User: What chemical problem does this site pose? The target is a BON domain-containing protein from unclassified Elusimicrobiota, possibly a single domain of it, and the starting design is a 94-residue minibinder.

Target: MVDFSRKMDWQINNNVKVELVKRWINVQKLSISSIKGNVEIKGEIEFTGKLAQDKDRTAILNFLKMTDLALRGISNVRSVKWNITGWQRVGNRWIQTTEGQKKEAQQKETVKEQEHGGE

Starting design: SPRAVIRELIRLLKNSDNDEIEQLRALLLIYLDDPEFEGTEASKKFVSDVKKFFGRPPGKGIDLSKLSKSDISELLRIIDGYDRDRKLFFALNQ

Co-folded model of the target and the binder:
Amino acid sequence: MVDFSRKMDWQINNNVKVELVKRWINVQKLSISSIKGNVEIKGEIEFTGKLAQDKDRTAILNFLKMTDLALRGISNVRSVKWNITGWQRVGNRWIQTTEGQKKEAQQKETVKEQEHGGE
Amino acid sequence: SPRAVIRELIRLLKNSDNDEIEQLRALLLIYLDDPEFEGTEASKKFVSDVKKFFGRPPGKGIDLSKLSKSDISELLRIIDGYDRDRKLFFALNQ
Repeated sequence: MVDFSRKMDWQINNNVKVELVKRWINVQKLSISSIKGNVEIKGEIEFTGKLAQDKDRTAILNFLKMTDLALRGISNVRSVKWNITGWQRVGNRWIQTTEGQKKEAQQKETVKEQEHGGE
Repeated sequence: SPRAVIRELIRLLKNSDNDEIEQLRALLLIYLDDPEFEGTEASKKFVSDVKKFFGRPPGKGIDLSKLSKSDISELLRIIDGYDRDRKLFFALNQ
């Protein structure tokens, strides 16, 4: 039934948002949709609060893995697809993309220049 | 109305520099977007718990500008209870 299915997807969308907020993710940087239980998350992962200071790649990869598992455990979720900047799920693993690696390298170069007082 | 109680809590929680309060506020905004918020026993219990915490009528509630860690923890417990009950209700009524 179309109305019933829309209510289900609306509830899935809210449950996904709740899980992300609980995990200190700024949901305002994300576009989250659910169509017949197929969830898609687009945008940029931005942490709030204490996690905003966490820049460790390994911690972020583990966080994404645990968050993805939590979202797949939500009632009536059939799939979770991520289309986020800098990170990608490949099979059972998460990786930082080439674009994410380039951004990180570029950010490190900028910080080094600032630390040396404008070399 | 039940939504009005939660909207008032959200208004009183804004302008805080406390990360946990900002997380609470974000959660409450999501719950208010649920068109079925008012139609369940979970939401009725949630609103009742918030009213007890918030105080009724004005002047008998907690001064939200001076929330302690204990107050924040109690709000988190209330919200966690609602979230658990709401998810269980959603799962059982699919």

Advisor: The binder has to cover a largely helical surface where greasy side chains lie among amides and charges. The target's V18 and V21 sit beside N14, N15, E19 and K22, with W10 and W24 on either side. Burying the valines sheds ordered water, but polar neighbors buried with them need new partners. All structures and binding effects here come from modeling and have not been tested experimentally.

User: Take the binder mutations I30→Q/D33→S. In the second helix, I30 rests against target N14, K17, V18 and V21, while D33 grazes W10 and N14. Is predicted binding up, down or flat?

Advisor: Down, sharply, from the starting design. The model finds no reliable bound arrangement. An amide probably covers the valines poorly, though D33→S may contribute.

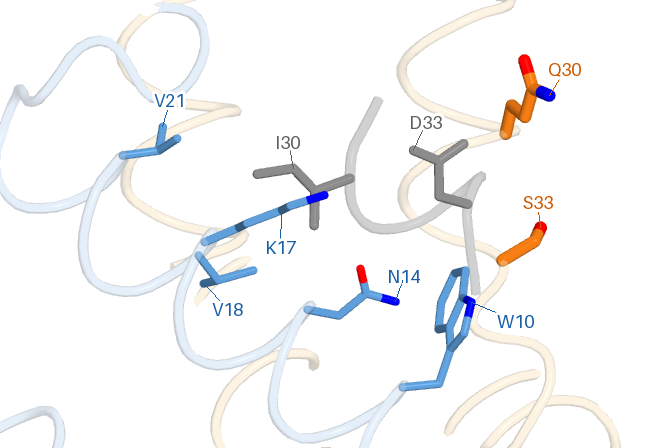
I30→Q/D33→S overlaid on the earlier pose near target W10, N14, V18 and V21, with old side chains gray, new ones orange and target residues blue. Throughout, dashed lines are the polar contacts of just the one model drawn; the description keeps to bonds found in a majority of the models.

User: Would Q23→E/R86→A be predicted to beat the starting design? Q23 hydrogen-bonds to the target backbone at V21 and K22 and lies against V21 and W24. R86, in the fourth helix, hydrogen-bonds to target N15.

Advisor: No, the starting design is predicted to bind far better. The placement becomes uncertain. Glutamate cannot donate a hydrogen bond to a backbone carbonyl, and alanine cannot bond to N15, so either could be responsible.

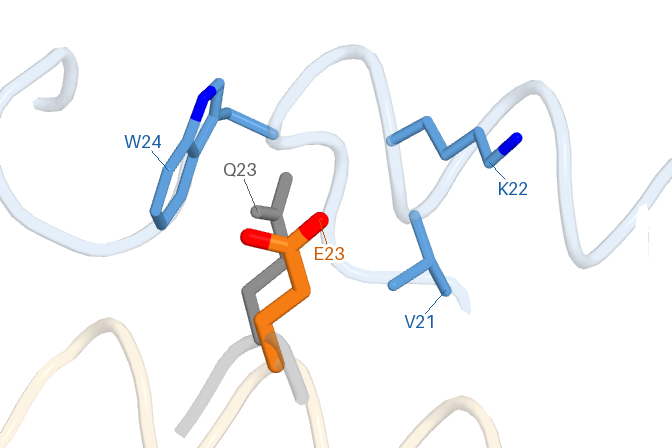
Q23→E beside target V21, K22 and W24.

User: What is the predicted impact of L76→M/Q94→N? L76, in the fourth helix, has no lasting target contact. The terminal Q94 touches and hydrogen-bonds to target N76.

Advisor: Predicted binding strengthens, making this the best design so far, and both mutations carry forward. M76 stays off the interface, and N94 touches target N76 without the hydrogen bond. Binder D80 loses its salt bridge to target K22, while binder D83 no longer crowds the like-charged target E19. That relief might help, but the contacts do not clearly explain the gain.

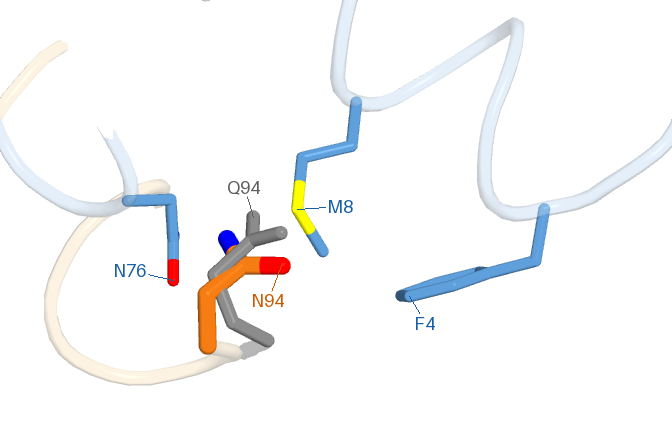
Q94→N with target F4, M8 and N76.

User: A26 sits against target V21, and R86 bonds to N15. True or false: A26→S/R86→N is predicted to bind less tightly than the best design so far.

Advisor: True, much less tightly, and no dependable complex emerges. Serine would bring a hydroxyl to a nonpolar contact, and asparagine may be too short to reach N15.

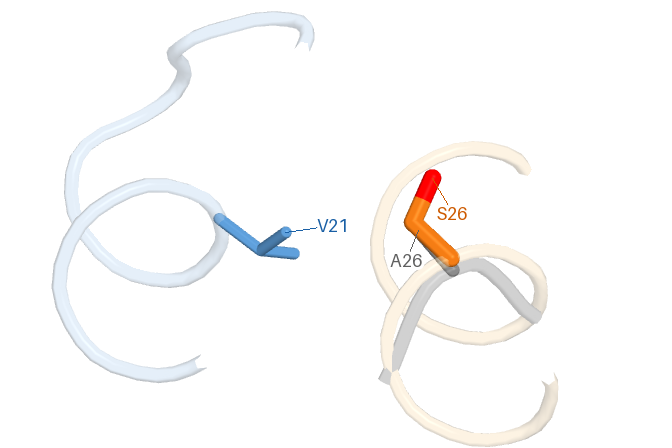
A26→S next to target V21.

User: Q23→V/R86→N changes the binder's partners for target N15 and for the backbone at V21 and K22. Does predicted binding rise, fall or hold?

Advisor: It falls steeply, with no trustworthy placement. Valine, like glutamate, lacks glutamine's side-chain donor, which may matter. Both Q23 mutations come paired with an R86 mutation, however, so their own cost is unknown.

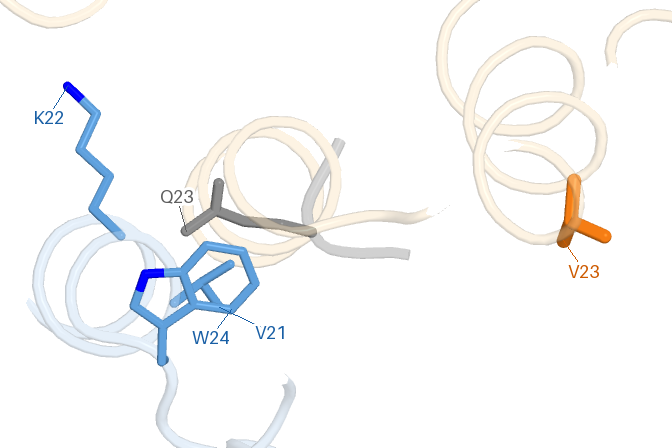
Q23→V overlaid on the earlier pose by target V21, K22 and W24.

User: L27 covers target V18 and V21, and the loop residue E36 touches and forms a salt bridge with target K7. Would the predictions prefer L27→R/E36→K?

Advisor: No, they strongly prefer the best design so far. How this one docks is unresolved. Arginine would put a charge over the valines, and lysine would face another lysine, both plausible penalties.

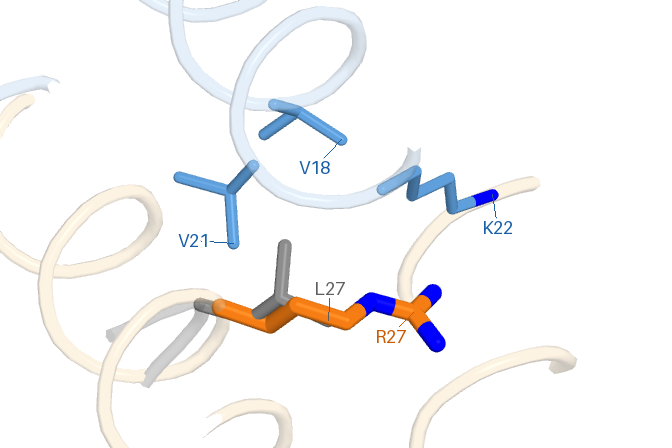
L27→R overlaid on the earlier pose near target V18, V21 and K22.

User: How does R86→V/F90→V affect modeled binding strength? R86 bonds to target N15, and F90, a turn further along, nestles against Q11, I12 and S75.

Advisor: Modeled strength drops greatly. V86 only brushes N15, and V90 keeps just Q11. Binder D80 regains its salt bridge to K22, and D83 again nears E19. The short valines probably leave this helix with too little hold on the target.

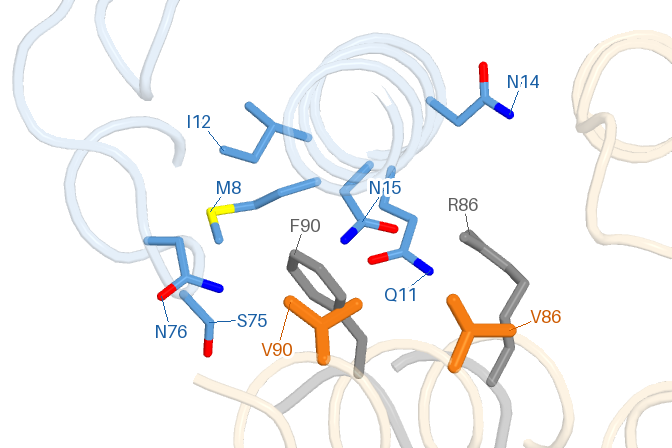
R86→V/F90→V with target Q11, I12, N15 and S75.

User: R86→D/A91→F replaces the partner of target N15 and an alanine that skims target S75. True or false: predicted binding weakens.

Advisor: True, by a wide margin, and the model cannot settle on a complex. Aspartate gives up arginine's reach and hydrogen-bond donors, while phenylalanine may not fit where alanine did.

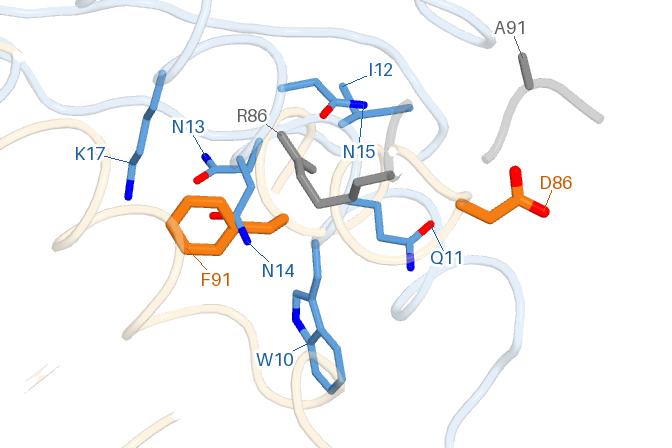
R86→D/A91→F overlaid on the earlier pose near target Q11, I12 and N15.

User: Y31 leans on target V18. K87 forms a salt bridge with target E19 and sits near the like-charged K22. After Y31→V/K87→W, is predicted binding up, down or flat?

Advisor: Far down, without a credible bound structure. Valine may not reach V18, and tryptophan would trade a charge pair for considerable bulk.

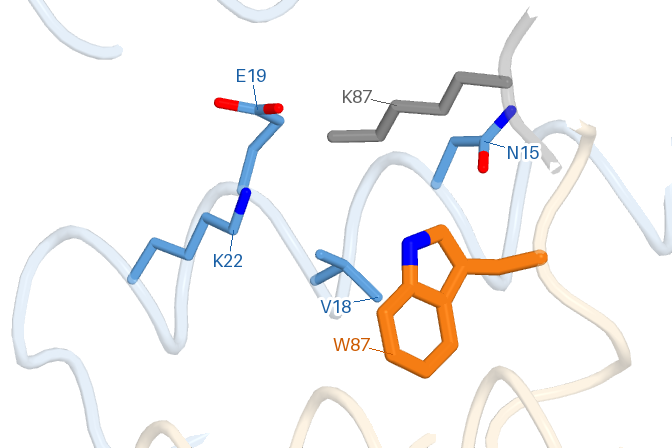
K87→W overlaid on the earlier pose among target N15, V18, E19 and K22.

User: Would E20→V/F90→L be expected to outperform the best design so far? E20, in the second helix, grazes target W24, and F90 contacts Q11, I12 and S75.

Advisor: No, they are predicted to bind about equally, so neither mutation is kept. V20 still grazes W24, and L90 contacts only Q11. The aromatic ring therefore seems dispensable. Since V90 keeps that same contact, the earlier R86→V/F90→V loss may owe more to position 86.

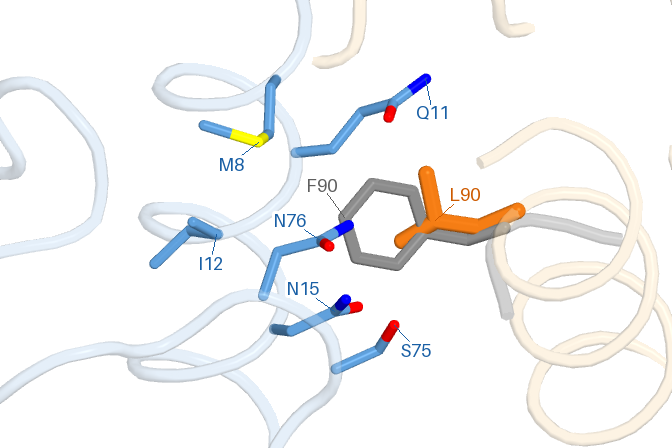
F90→L with target Q11, I12 and S75.

User: What is the expected effect of R86→M/N93→S? R86 bonds to target N15, while N93, late in the same helix, has no persistent target contact.

Advisor: Expected binding decreases, though less severely than with the other R86 mutations. M86 merely brushes target Q11, S93 makes no lasting contact, and F90 picks up target N76. Methionine is long but lacks arginine's donors, so the missing N15 bond is the likeliest cause.

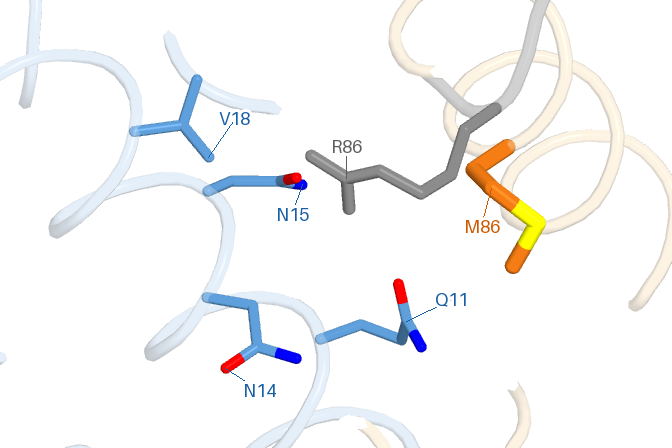
R86→M near target Q11, N14, N15 and V18.

User: The loop residue P35 rests on target W10, and F90 on Q11, I12 and S75. True or false: P35→I/F90→H binds less tightly in the model.

Advisor: True, far less tightly, and its position on the target is uncertain. Losing proline may loosen the loop against W10, and histidine may be too polar for a spot that accepts leucine.

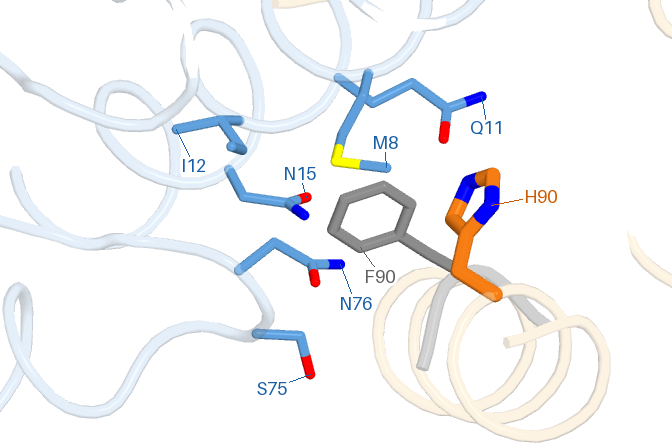
F90→H overlaid on the earlier pose near target Q11, I12 and S75.

User: L27 and I30 both cover target V18 and V21, with I30 also reaching N14 and K17. Which way does L27→E/I30→T move predicted binding?

Advisor: Steeply down, leaving no reliable docking. Every design with a more polar residue at 27 or 30 fares badly, which suggests that the valines need hydrocarbon cover, although no mutation is tested alone.

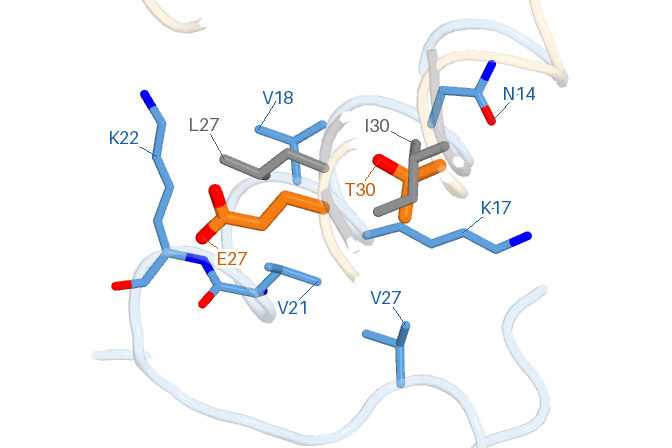
L27→E/I30→T overlaid on the earlier pose near target N14, K17, V18 and V21.

User: Would the model favor D83→L/N93→F? D83, in the fourth helix, forms a salt bridge with target K22, and N93 has no regular target contact.

Advisor: No, the best design so far is predicted to bind much better. No convincing complex forms. Leucine may leave K22 without a charge partner, though the bulky F93 could also interfere.

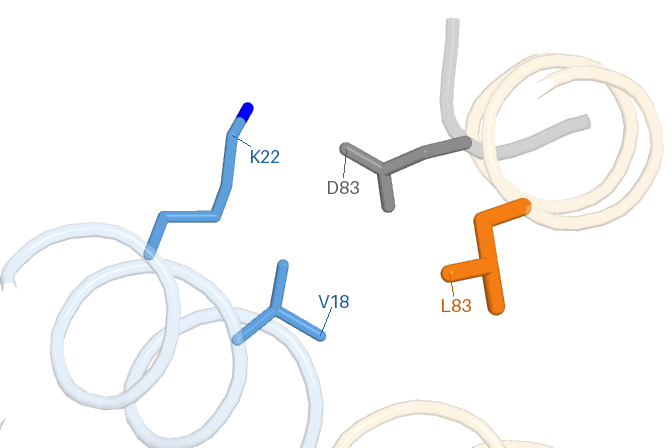
D83→L beside target V18 and K22.

User: What does Y31→I/K87→E do to predicted affinity? Y31 touches target V18, and K87 pairs with E19 near K22.

Advisor: Predicted affinity decreases greatly. I31 loses hold of V18, and E87 puts a negative charge beside E19, probably turning attraction into repulsion. Binder P35 also leaves W10. The added contacts, binder D80 with K22 and F90 with target N76, evidently do not compensate.

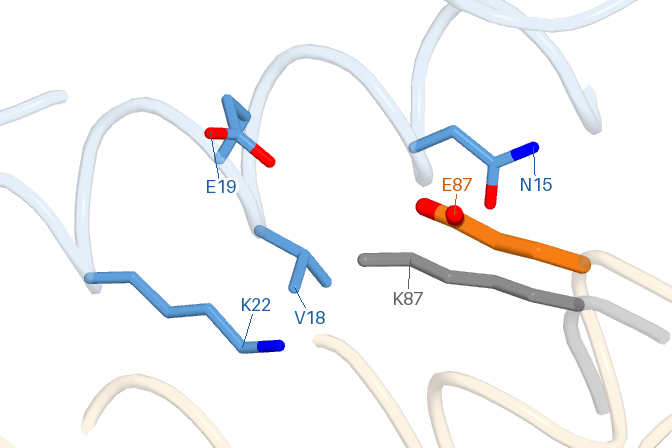
K87→E among target N15, V18, E19 and K22.

User: E20 skims target W24, and the loop residue F37 has no lasting target contact. True or false: E20→D/F37→Y is predicted to bind less tightly than the best design so far.

Advisor: False; it is predicted to bind more tightly, and both mutations are kept. D20 still skims W24, and Y37 stays off the target. Binder D33, however, now hydrogen-bonds to target W10 through both backbone and side chain, and to N14. The mutations may reposition the end of the second helix, but neither can be credited alone.

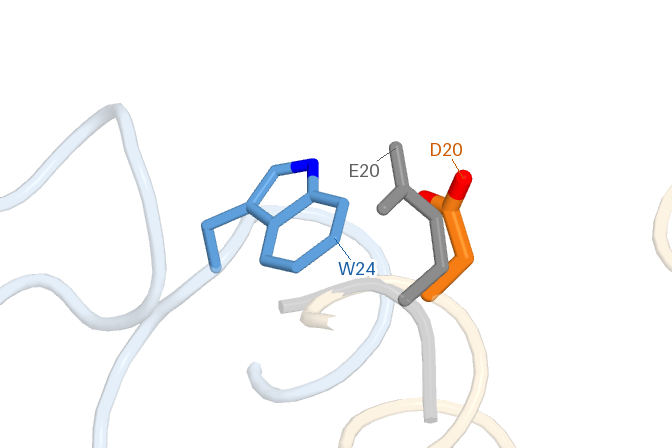
E20→D next to target W24.

User: Which design is best overall?

Advisor: That one, which carries E20→D/F37→Y/L76→M/Q94→N and is predicted to bind far better than the start. In its confidently modeled interface, binder N94 lies against target F4 and M8 and hydrogen-bonds to Q11, and the salt bridge from binder D80 to target K22 is present.

Final design: SPRAVIRELIRLLKNSDNDDIEQLRALLLIYLDDPEYEGTEASKKFVSDVKKFFGRPPGKGIDLSKLSKSDISELMRIIDGYDRDRKLFFALNN

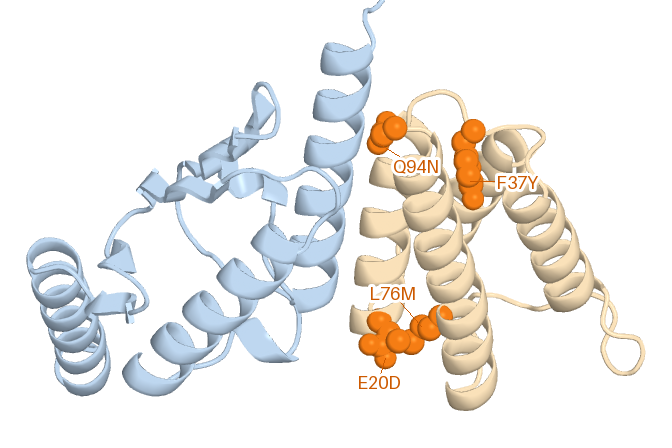
The whole final complex, with the target pale blue, the binder pale orange and side chains that differ from the start as orange spheres.

User: What does this target want from a binder?

Advisor: The predictions favor nonpolar cover for target V18 and V21, supplied by binder A26, L27, I30 and Y31, surrounded by matched polar groups. They favor an amide at binder position 23 for the target backbone, a long donor such as arginine at 86 for N15, a positive charge at 87 for E19, and acids at 80 and 83 for K22. Near target W10 and N14, the favored design has hydrogen-bonding D33 and D34, followed by P35 packed against the tryptophan. Position 90 appears to accept phenylalanine or leucine against Q11.

The predictions argue against polar groups over the valines, an acid at 87, short branched residues at 31, and replacing R86. Both gains come from conservative mutations at or beyond the edge of the interface. Because all mutations come in pairs, each preference at a single position remains an inference.